# Shaping a minibinder for a peptidyl-prolyl cis-trans isomerase

A tryptophan on a short helix, flanked by an aspartate and a leucine, is the landmark of this site on the target, a peptidyl-prolyl cis-trans isomerase from Opisthokonta. Facing it is a three-helix minibinder of 66 residues. All structures and binding effects described here come from computation, not experiment.

Target sequence: MAVLAANPNNPVVFFDVTIGGQEVGRMKIELFADVVPKTAENFRQFCTGEFRKDGVPIGYKGSTFHRWVIKDFMIQGGDFVNGDGTGVASIYRGPFADENFKLKHSAPGLLSMANSGPSTNGCQFFITCSKCDWLDGKHVVFGKIVDGLLVMRKIENVPTGPNNKPKLPVVISQCGEM

Starting binder: FSEEDEEQLAKLVVELWNAGNSEEMAAALKKIKKFFEERVDSSPDKEKVEERIAHVERLIKYLESQ

This is the structural model for those sequences.
Amino acid sequence: MAVLAANPNNPVVFFDVTIGGQEVGRMKIELFADVVPKTAENFRQFCTGEFRKDGVPIGYKGSTFHRWVIKDFMIQGGDFVNGDGTGVASIYRGPFADENFKLKHSAPGLLSMANSGPSTNGCQFFITCSKCDWLDGKHVVFGKIVDGLLVMRKIENVPTGPNNKPKLPVVISQCGEM
Amino acid sequence: FSEEDEEQLAKLVVELWNAGNSEEMAAALKKIKKFFEERVDSSPDKEKVEERIAHVERLIKYLESQ
């Protein structure tokens, strides 16, 4: 049974995830292209690997949930540039504007752009593990998990070191568009 | 919140993401908690601000237990 987007025109992408080399399942993610088309397209292209920088495909395949895994808050990933939370890339050549803040951090399982201040969106994102509406207006929400929330919960519960970095590698082993 | 308040909160959120460890993250969250505590009584939606305070407090306690 396929999980469909609430809006059938919105893309659905997937992450296949391993933890410590063990496959833990697939997350299917609706991207809200109907509300934030520029932000959604950036994420979609990094999922499919169709964007090239200097002739080389770049994107989320093989990248990790690299920095912040914090129970009851969020999990952060998408730094395929540096792997440590400092990387910035986009299909728009560097940081891009906060498209809008129409969507709120109202529930677990929402995807939102990580940033380092206003209009500094790139490739990094986080997935909410709980309602985080105190982040509303500060981060652009652009997607939601439509299937495989259990995979997110498994990542959320990975043992972490003193800086909330996972002790086991949490890898996006495959990704793409459904 | 006013535009000035939202800018202040935005700076505190940036401070949170710049934290290098759990201790620094908890300290940044304490500033965010204080921001909301100072404004809860004047808020048109006091219950929403109280929920935010409660969540931030749970995160502080979690990080301090690490």

Each candidate mutates the best design so far and is compared with it. Mutations are always in the binder.

## 1. What does Trp17→Phe do in the first helix?

Result: The candidate is predicted to bind more tightly and becomes the best design so far.

Trp17 lies against the target's Phe73, Met74, Leu135 and His139, with a hydrogen bond to His139 and a backbone hydrogen bond to Arg67. Phe17 gives up those bonds and the Phe73 contact, keeps the other nonpolar contacts, and reaches the target's Phe126. The smaller ring may sit better in this largely hydrophobic pocket. Contacts also shift elsewhere: binder Leu59 meets the target's Trp134, for example, while binder Ile32 leaves it.

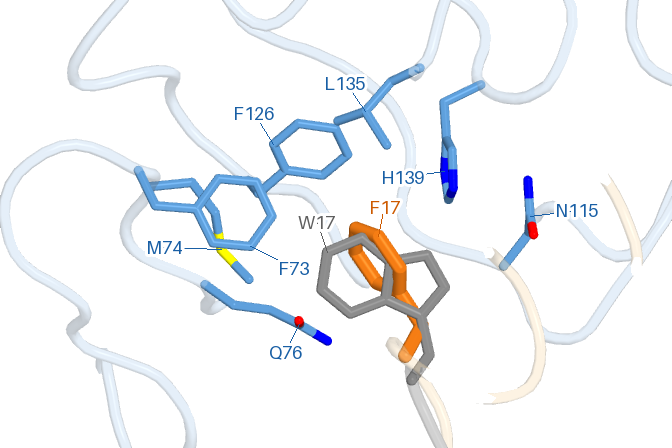
Trp17→Phe near target Phe73, Met74, Phe126, Leu135 and His139, with the old side chain in gray, the new one in orange and target residues in blue. Here and below, any dashes link polar atoms that lie close in one sampled model; only those that persist from model to model count as bonds in the text.

## 2. How does Leu59→Ile fare in the third helix?

Result: It brings a predicted gain, and Ile59 is carried forward.

Leu59 touches the target's Asp72, Phe73 and Trp134. Isoleucine, the same size but branched closer to the backbone, touches only Phe73, while binder Ile32 returns to Trp134. The new shape may let neighbouring side chains settle better, though the contacts alone do not clearly explain the gain.

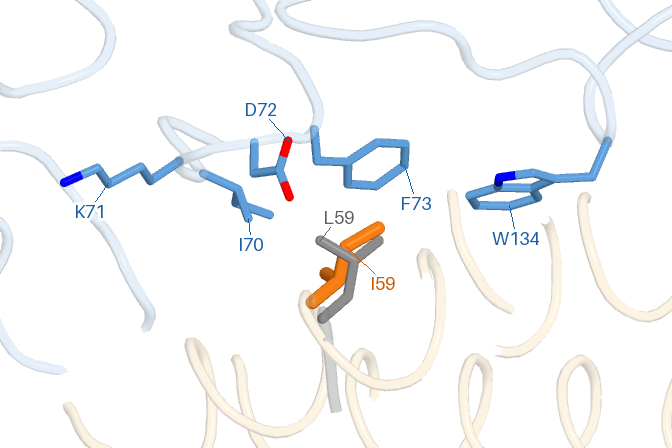
Leu59→Ile beside target Asp72, Phe73 and Trp134.

## 3. What follows from Leu9→Asp in the first helix with Lys48→Gln in the third?

Result: Tighter binding is predicted, so both mutations join the best design so far.

Leu9 rests against the target's Lys138. Asp9 keeps that contact and adds a salt bridge, while binder Glu6 loses its own bridge to the same lysine. Lys48 only grazes the target's Asp133, whereas Gln48 forms a hydrogen bond with it. Binder Ile59 also picks up the target's Trp134. Both new side chains suit their charged partners, but neither is tested alone, so the credit cannot be divided.

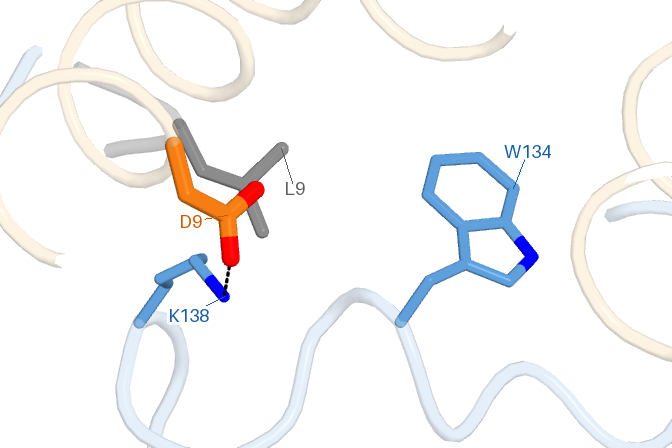
Leu9→Asp with target Trp134 and Lys138.

## 4. What is the effect of Arg52→Ile in the third helix?

Result: Predicted binding stays about the same, and Arg52 is retained.

Arg52 forms a salt bridge with the target's Asp133, hydrogen-bonds to its backbone, and lies against both Asp133 and Trp134. Ile52 keeps only the close packing, while binder Ser22 gains a hydrogen bond to the backbone of target Pro162. The salt bridge seems dispensable, perhaps because an exposed charge pair has to compete with water.

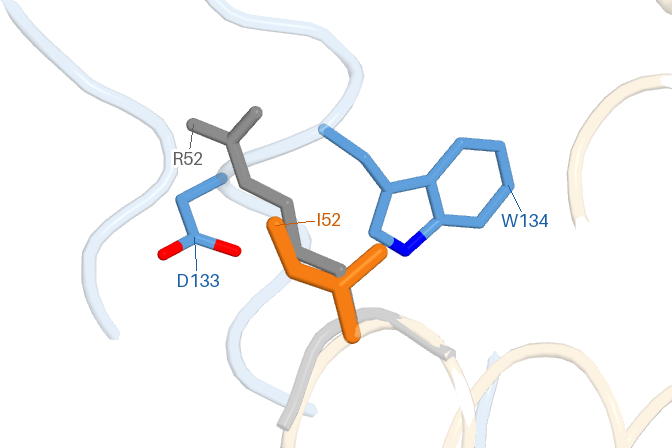
Arg52→Ile next to target Asp133 and Trp134.

## 5. How does Phe36→Arg in the second helix do alongside Glu47→Gln in the third?

Result: The pair is predicted to bind more weakly and is set aside.

Phe36 leans on the target's Trp134. Arg36 still touches that residue and hydrogen-bonds to its backbone, but brings a positive charge close to the target's Lys138. Binder Ile32 loses Trp134, and binder Gln48 loses its bond to Asp133. Position 47 has no lasting contact with the target in either form, which makes the arginine the likelier cause, although this pair cannot establish that.

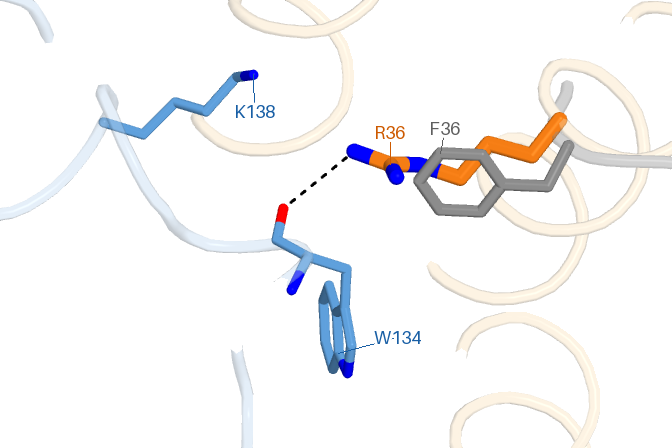
Phe36→Arg with target Trp134 and Lys138.

## 6. What happens when Phe36→Arg is paired with Arg52→Ile?

Result: The prediction shows little change, so the best design so far stands.

Arg36 again sits near the target's Lys138, and this time the contact with Trp134 is gone. Ile52 lies against the target's Asp133 and Trp134 without the arginine's polar bonds. Binder Ile59 leaves Trp134, and binder Ser22 gains the bond to the target's Pro162 backbone. Removing one positive charge may offset adding another in the same region, but the contacts do not settle why this pair is tolerated.

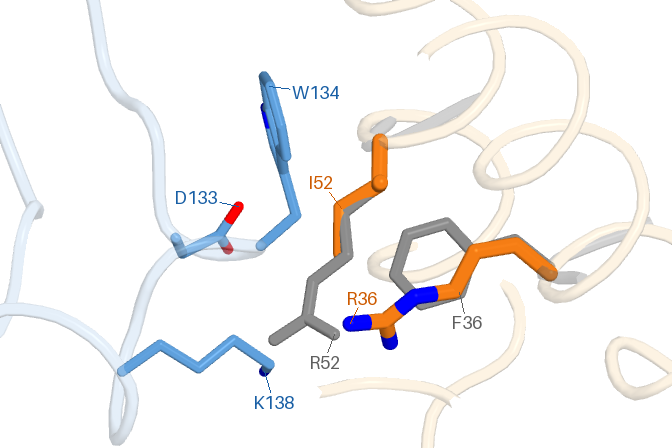
Phe36→Arg and Arg52→Ile around target Asp133, Trp134 and Lys138.

## 7. What does Asn21→Thr do in the loop after the first helix?

Result: Binding is predicted to be essentially unchanged, and Asn21 stays.

Asn21 brushes the target's Trp68 and Asn163. Thr21 makes firmer contact with Asn163, while binder Leu16 loses touch with the target's Phe73. These small changes may cancel, or may simply matter little.

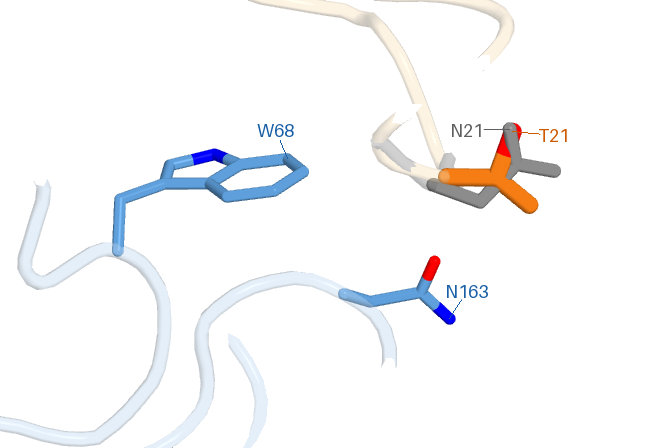
Asn21→Thr near target Trp68 and Asn163.

## 8. How do Arg52→Pro and Arg58→Tyr fare together in the third helix?

Result: They give a predicted loss and are not kept.

Pro52 retains contact with the target's Trp134 but none with Asp133. Tyr58 rests against the target's Asp72, where Arg58 had a salt bridge. Binder Gln48 also loses its bond to Asp133, and binder Glu51 now lies close to that like-charged residue. Since isoleucine is tolerated at 52, losing that position's salt bridge is unlikely to be the whole story. Proline may distort the helix, or the bridge to Asp72 may matter; the pair cannot separate these explanations.

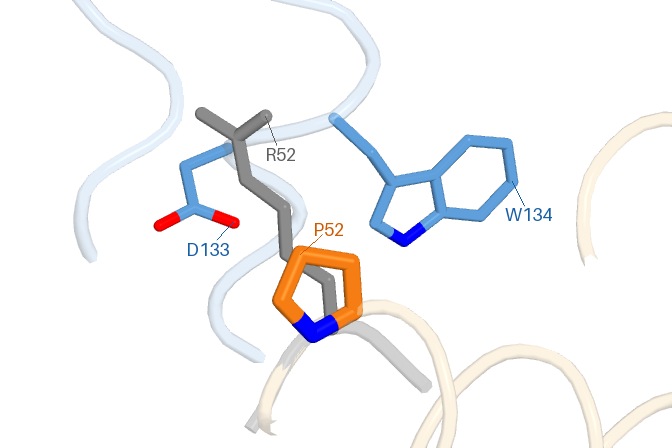
Arg52→Pro beside target Asp133 and Trp134.

## 9. What does Phe36→Arg do on its own?

Result: Weaker binding is predicted, and Phe36 remains.

Arg36 touches the target's Trp134 and hydrogen-bonds to its backbone, with its charge again near Lys138. The binder's Val13, Leu16 and Ile32 lose their contacts with the target's Leu135, Phe73 and Trp134, respectively. This mutation is therefore enough for a predicted loss without Glu47→Gln. Charge repulsion and a loosened hydrophobic cluster are plausible causes, though candidate 6 shows that the cost depends on the surrounding residues.

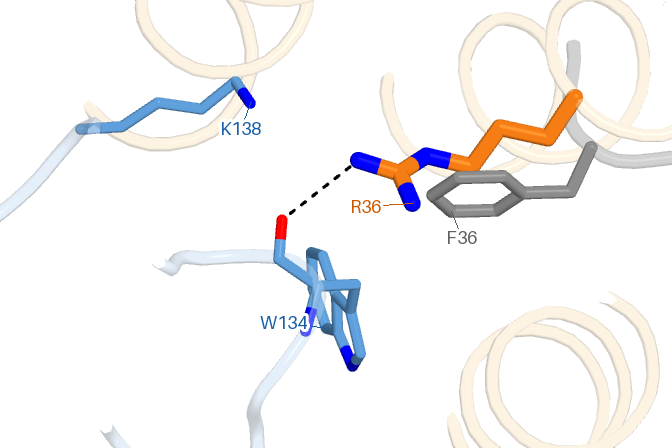
Phe36→Arg facing target Trp134 and Lys138.

## 10. What comes of Ser43→Ala in the loop before the third helix?

Result: There is neither a clear predicted gain nor a loss, and Ser43 is left in place.

Neither serine nor alanine holds a contact with the target, so removing the hydroxyl group appears to cost the interface nothing.

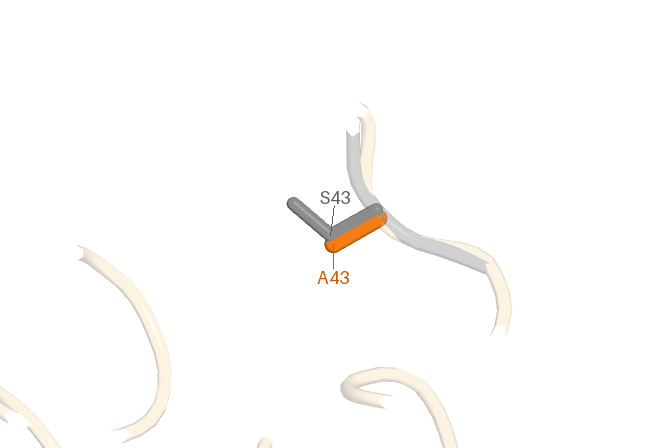
Ser43→Ala, with no target residue close enough to be drawn.

## 11. How does Ile32→Met in the second helix do with Gln48→Ile in the third?

Result: This candidate is predicted to bind more weakly, so neither mutation goes forward.

Met32 touches the target's Trp134, as Ile32 does. Ile48 cannot make the glutamine's hydrogen bond and only skims the target's Asp133. Binder Arg52 also loses its bond to the Asp133 backbone, although binder His55 gains packing against Trp134. A nonpolar side chain is probably a poor partner for the aspartate, but the more flexible methionine could also contribute.

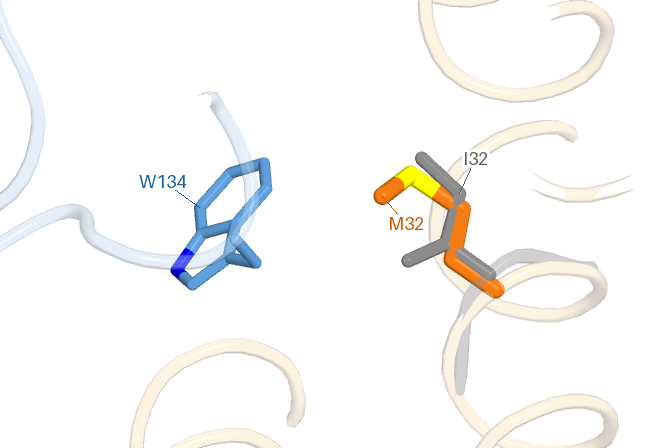
Ile32→Met against target Trp134.

## 12. What is the effect of Lys11→Arg in the first helix?

Result: Predicted binding holds level, and Lys11 is retained.

The mutation preserves the positive charge, and neither side chain engages the target in a sustained way.

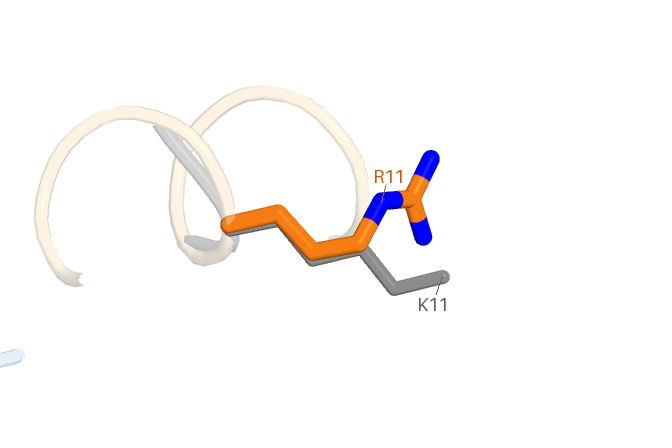
Lys11→Arg, with no target residue near enough to show.

## 13. What does Lys46→Pro do at the start of the third helix?

Result: It makes no appreciable difference to predicted binding and is not adopted.

Position 46 stays clear of the target with either residue. Proline is generally easier to accommodate in a helix's first turn than farther along, which may be why it is tolerated here.

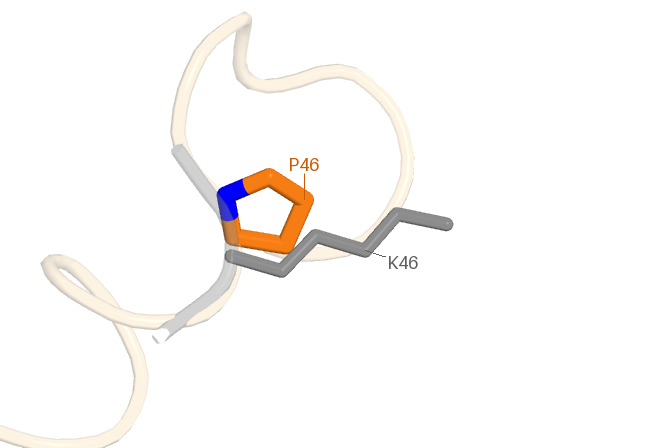
Lys46→Pro, with no target residue within drawing range.

## 14. How does Pro44→Ala fare in the loop before the third helix?

Result: The candidate is predicted to bind about as well as the best design so far, which keeps Pro44.

Alanine allows the backbone more freedom than proline, but neither forms a stable contact with the target, and any added flexibility does not show in the outcome.

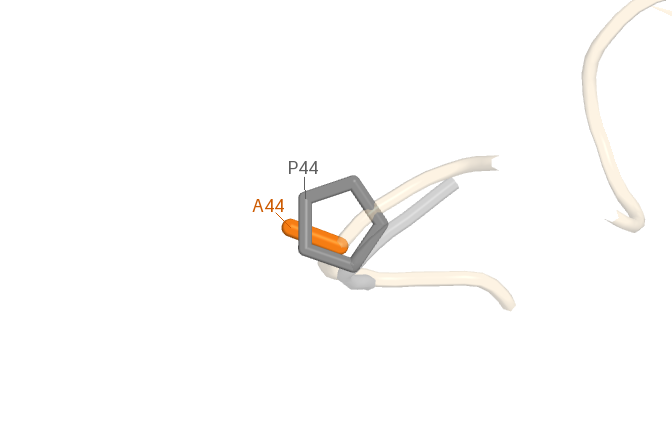
Pro44→Ala, with no target residue close enough to appear.

## 15. What follows from Arg52→Ile with Glu57→Gln, both in the third helix?

Result: Predicted binding is much the same, and neither mutation is kept.

Ile52 again preserves the packing against the target's Asp133 and Trp134 while giving up the arginine's polar bonds. Position 57 makes no persistent target contact as glutamate or glutamine. The outcome agrees with candidate 4.

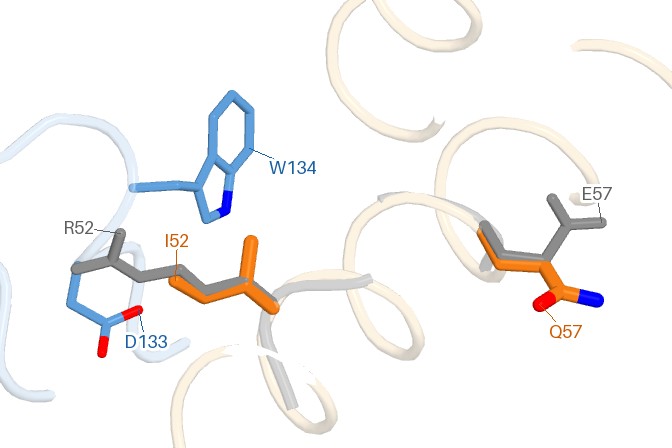
Arg52→Ile and Glu57→Gln, shown with target Asp133 and Trp134.

## 16. What does Phe17→Leu do in the first helix?

Result: The predicted loss is large, and Phe17 stays.

Phe17 nestles against the target's Phe126, Leu135 and His139. Leu17 keeps His139 but trades the hydrophobic partners for the polar Asn115 and Ser116. The binder's Val13, Val14 and Leu16 also lose the target's Leu135, Gly117 and Phe73, respectively, suggesting that this stretch of helix is less well seated. Taken with candidate 1, this implies that the pocket prefers a flat ring of phenylalanine's size.

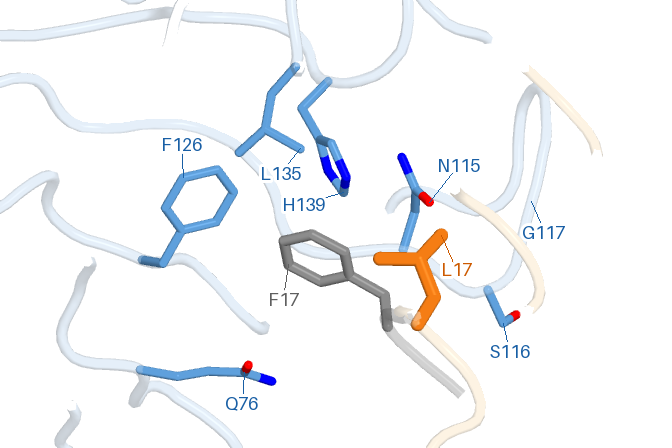
Phe17→Leu among target Asn115, Ser116, Phe126, Leu135 and His139.

## Which design comes out best?

Candidate 3 is the best overall, carrying Leu9→Asp, Trp17→Phe, Lys48→Gln and Leu59→Ile. It is predicted to bind far more tightly than the starting design, and its interface is modelled with confidence.

Final binder: FSEEDEEQDAKLVVELFNAGNSEEMAAALKKIKKFFEERVDSSPDKEQVEERIAHVERIIKYLESQ

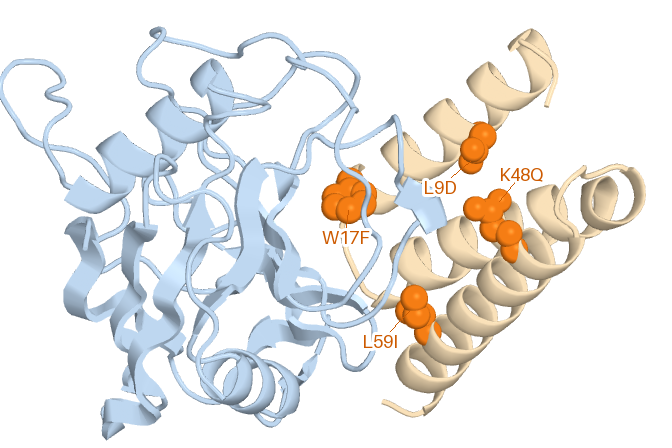
The final complex, with the target in pale blue, the binder in pale orange and the side chains that differ from the start as orange spheres.

## What does this target want from a binder?

The predictions favor phenylalanine at binder position 17, in the pocket formed by the target's Phe126, Leu135 and His139. They also favor a hydrophobic collar around the target's Trp134, supplied here by Leu16, Leu29, Ile32, Phe36, Val56 and Ile59. Isoleucine does better than leucine at 59, where it also meets the target's Phe73. Position 52 accepts either arginine or isoleucine, both of which lie against the target's Asp133 and Trp134.

At the rim, the favored design matches charged target residues with polar partners: Asp9 with Lys138, Gln48 with Asp133, and Arg58 with Asp72. The evidence for each comes only from paired mutations. The changes tried at binder positions 11, 21, 43, 44 and 46 offer no predicted benefit.

The predictions argue most strongly against leucine at 17. They also disfavor arginine at 36, near the target's Lys138, at least while Arg52 is present, and the combinations of Pro52 with Tyr58 and Met32 with Ile48.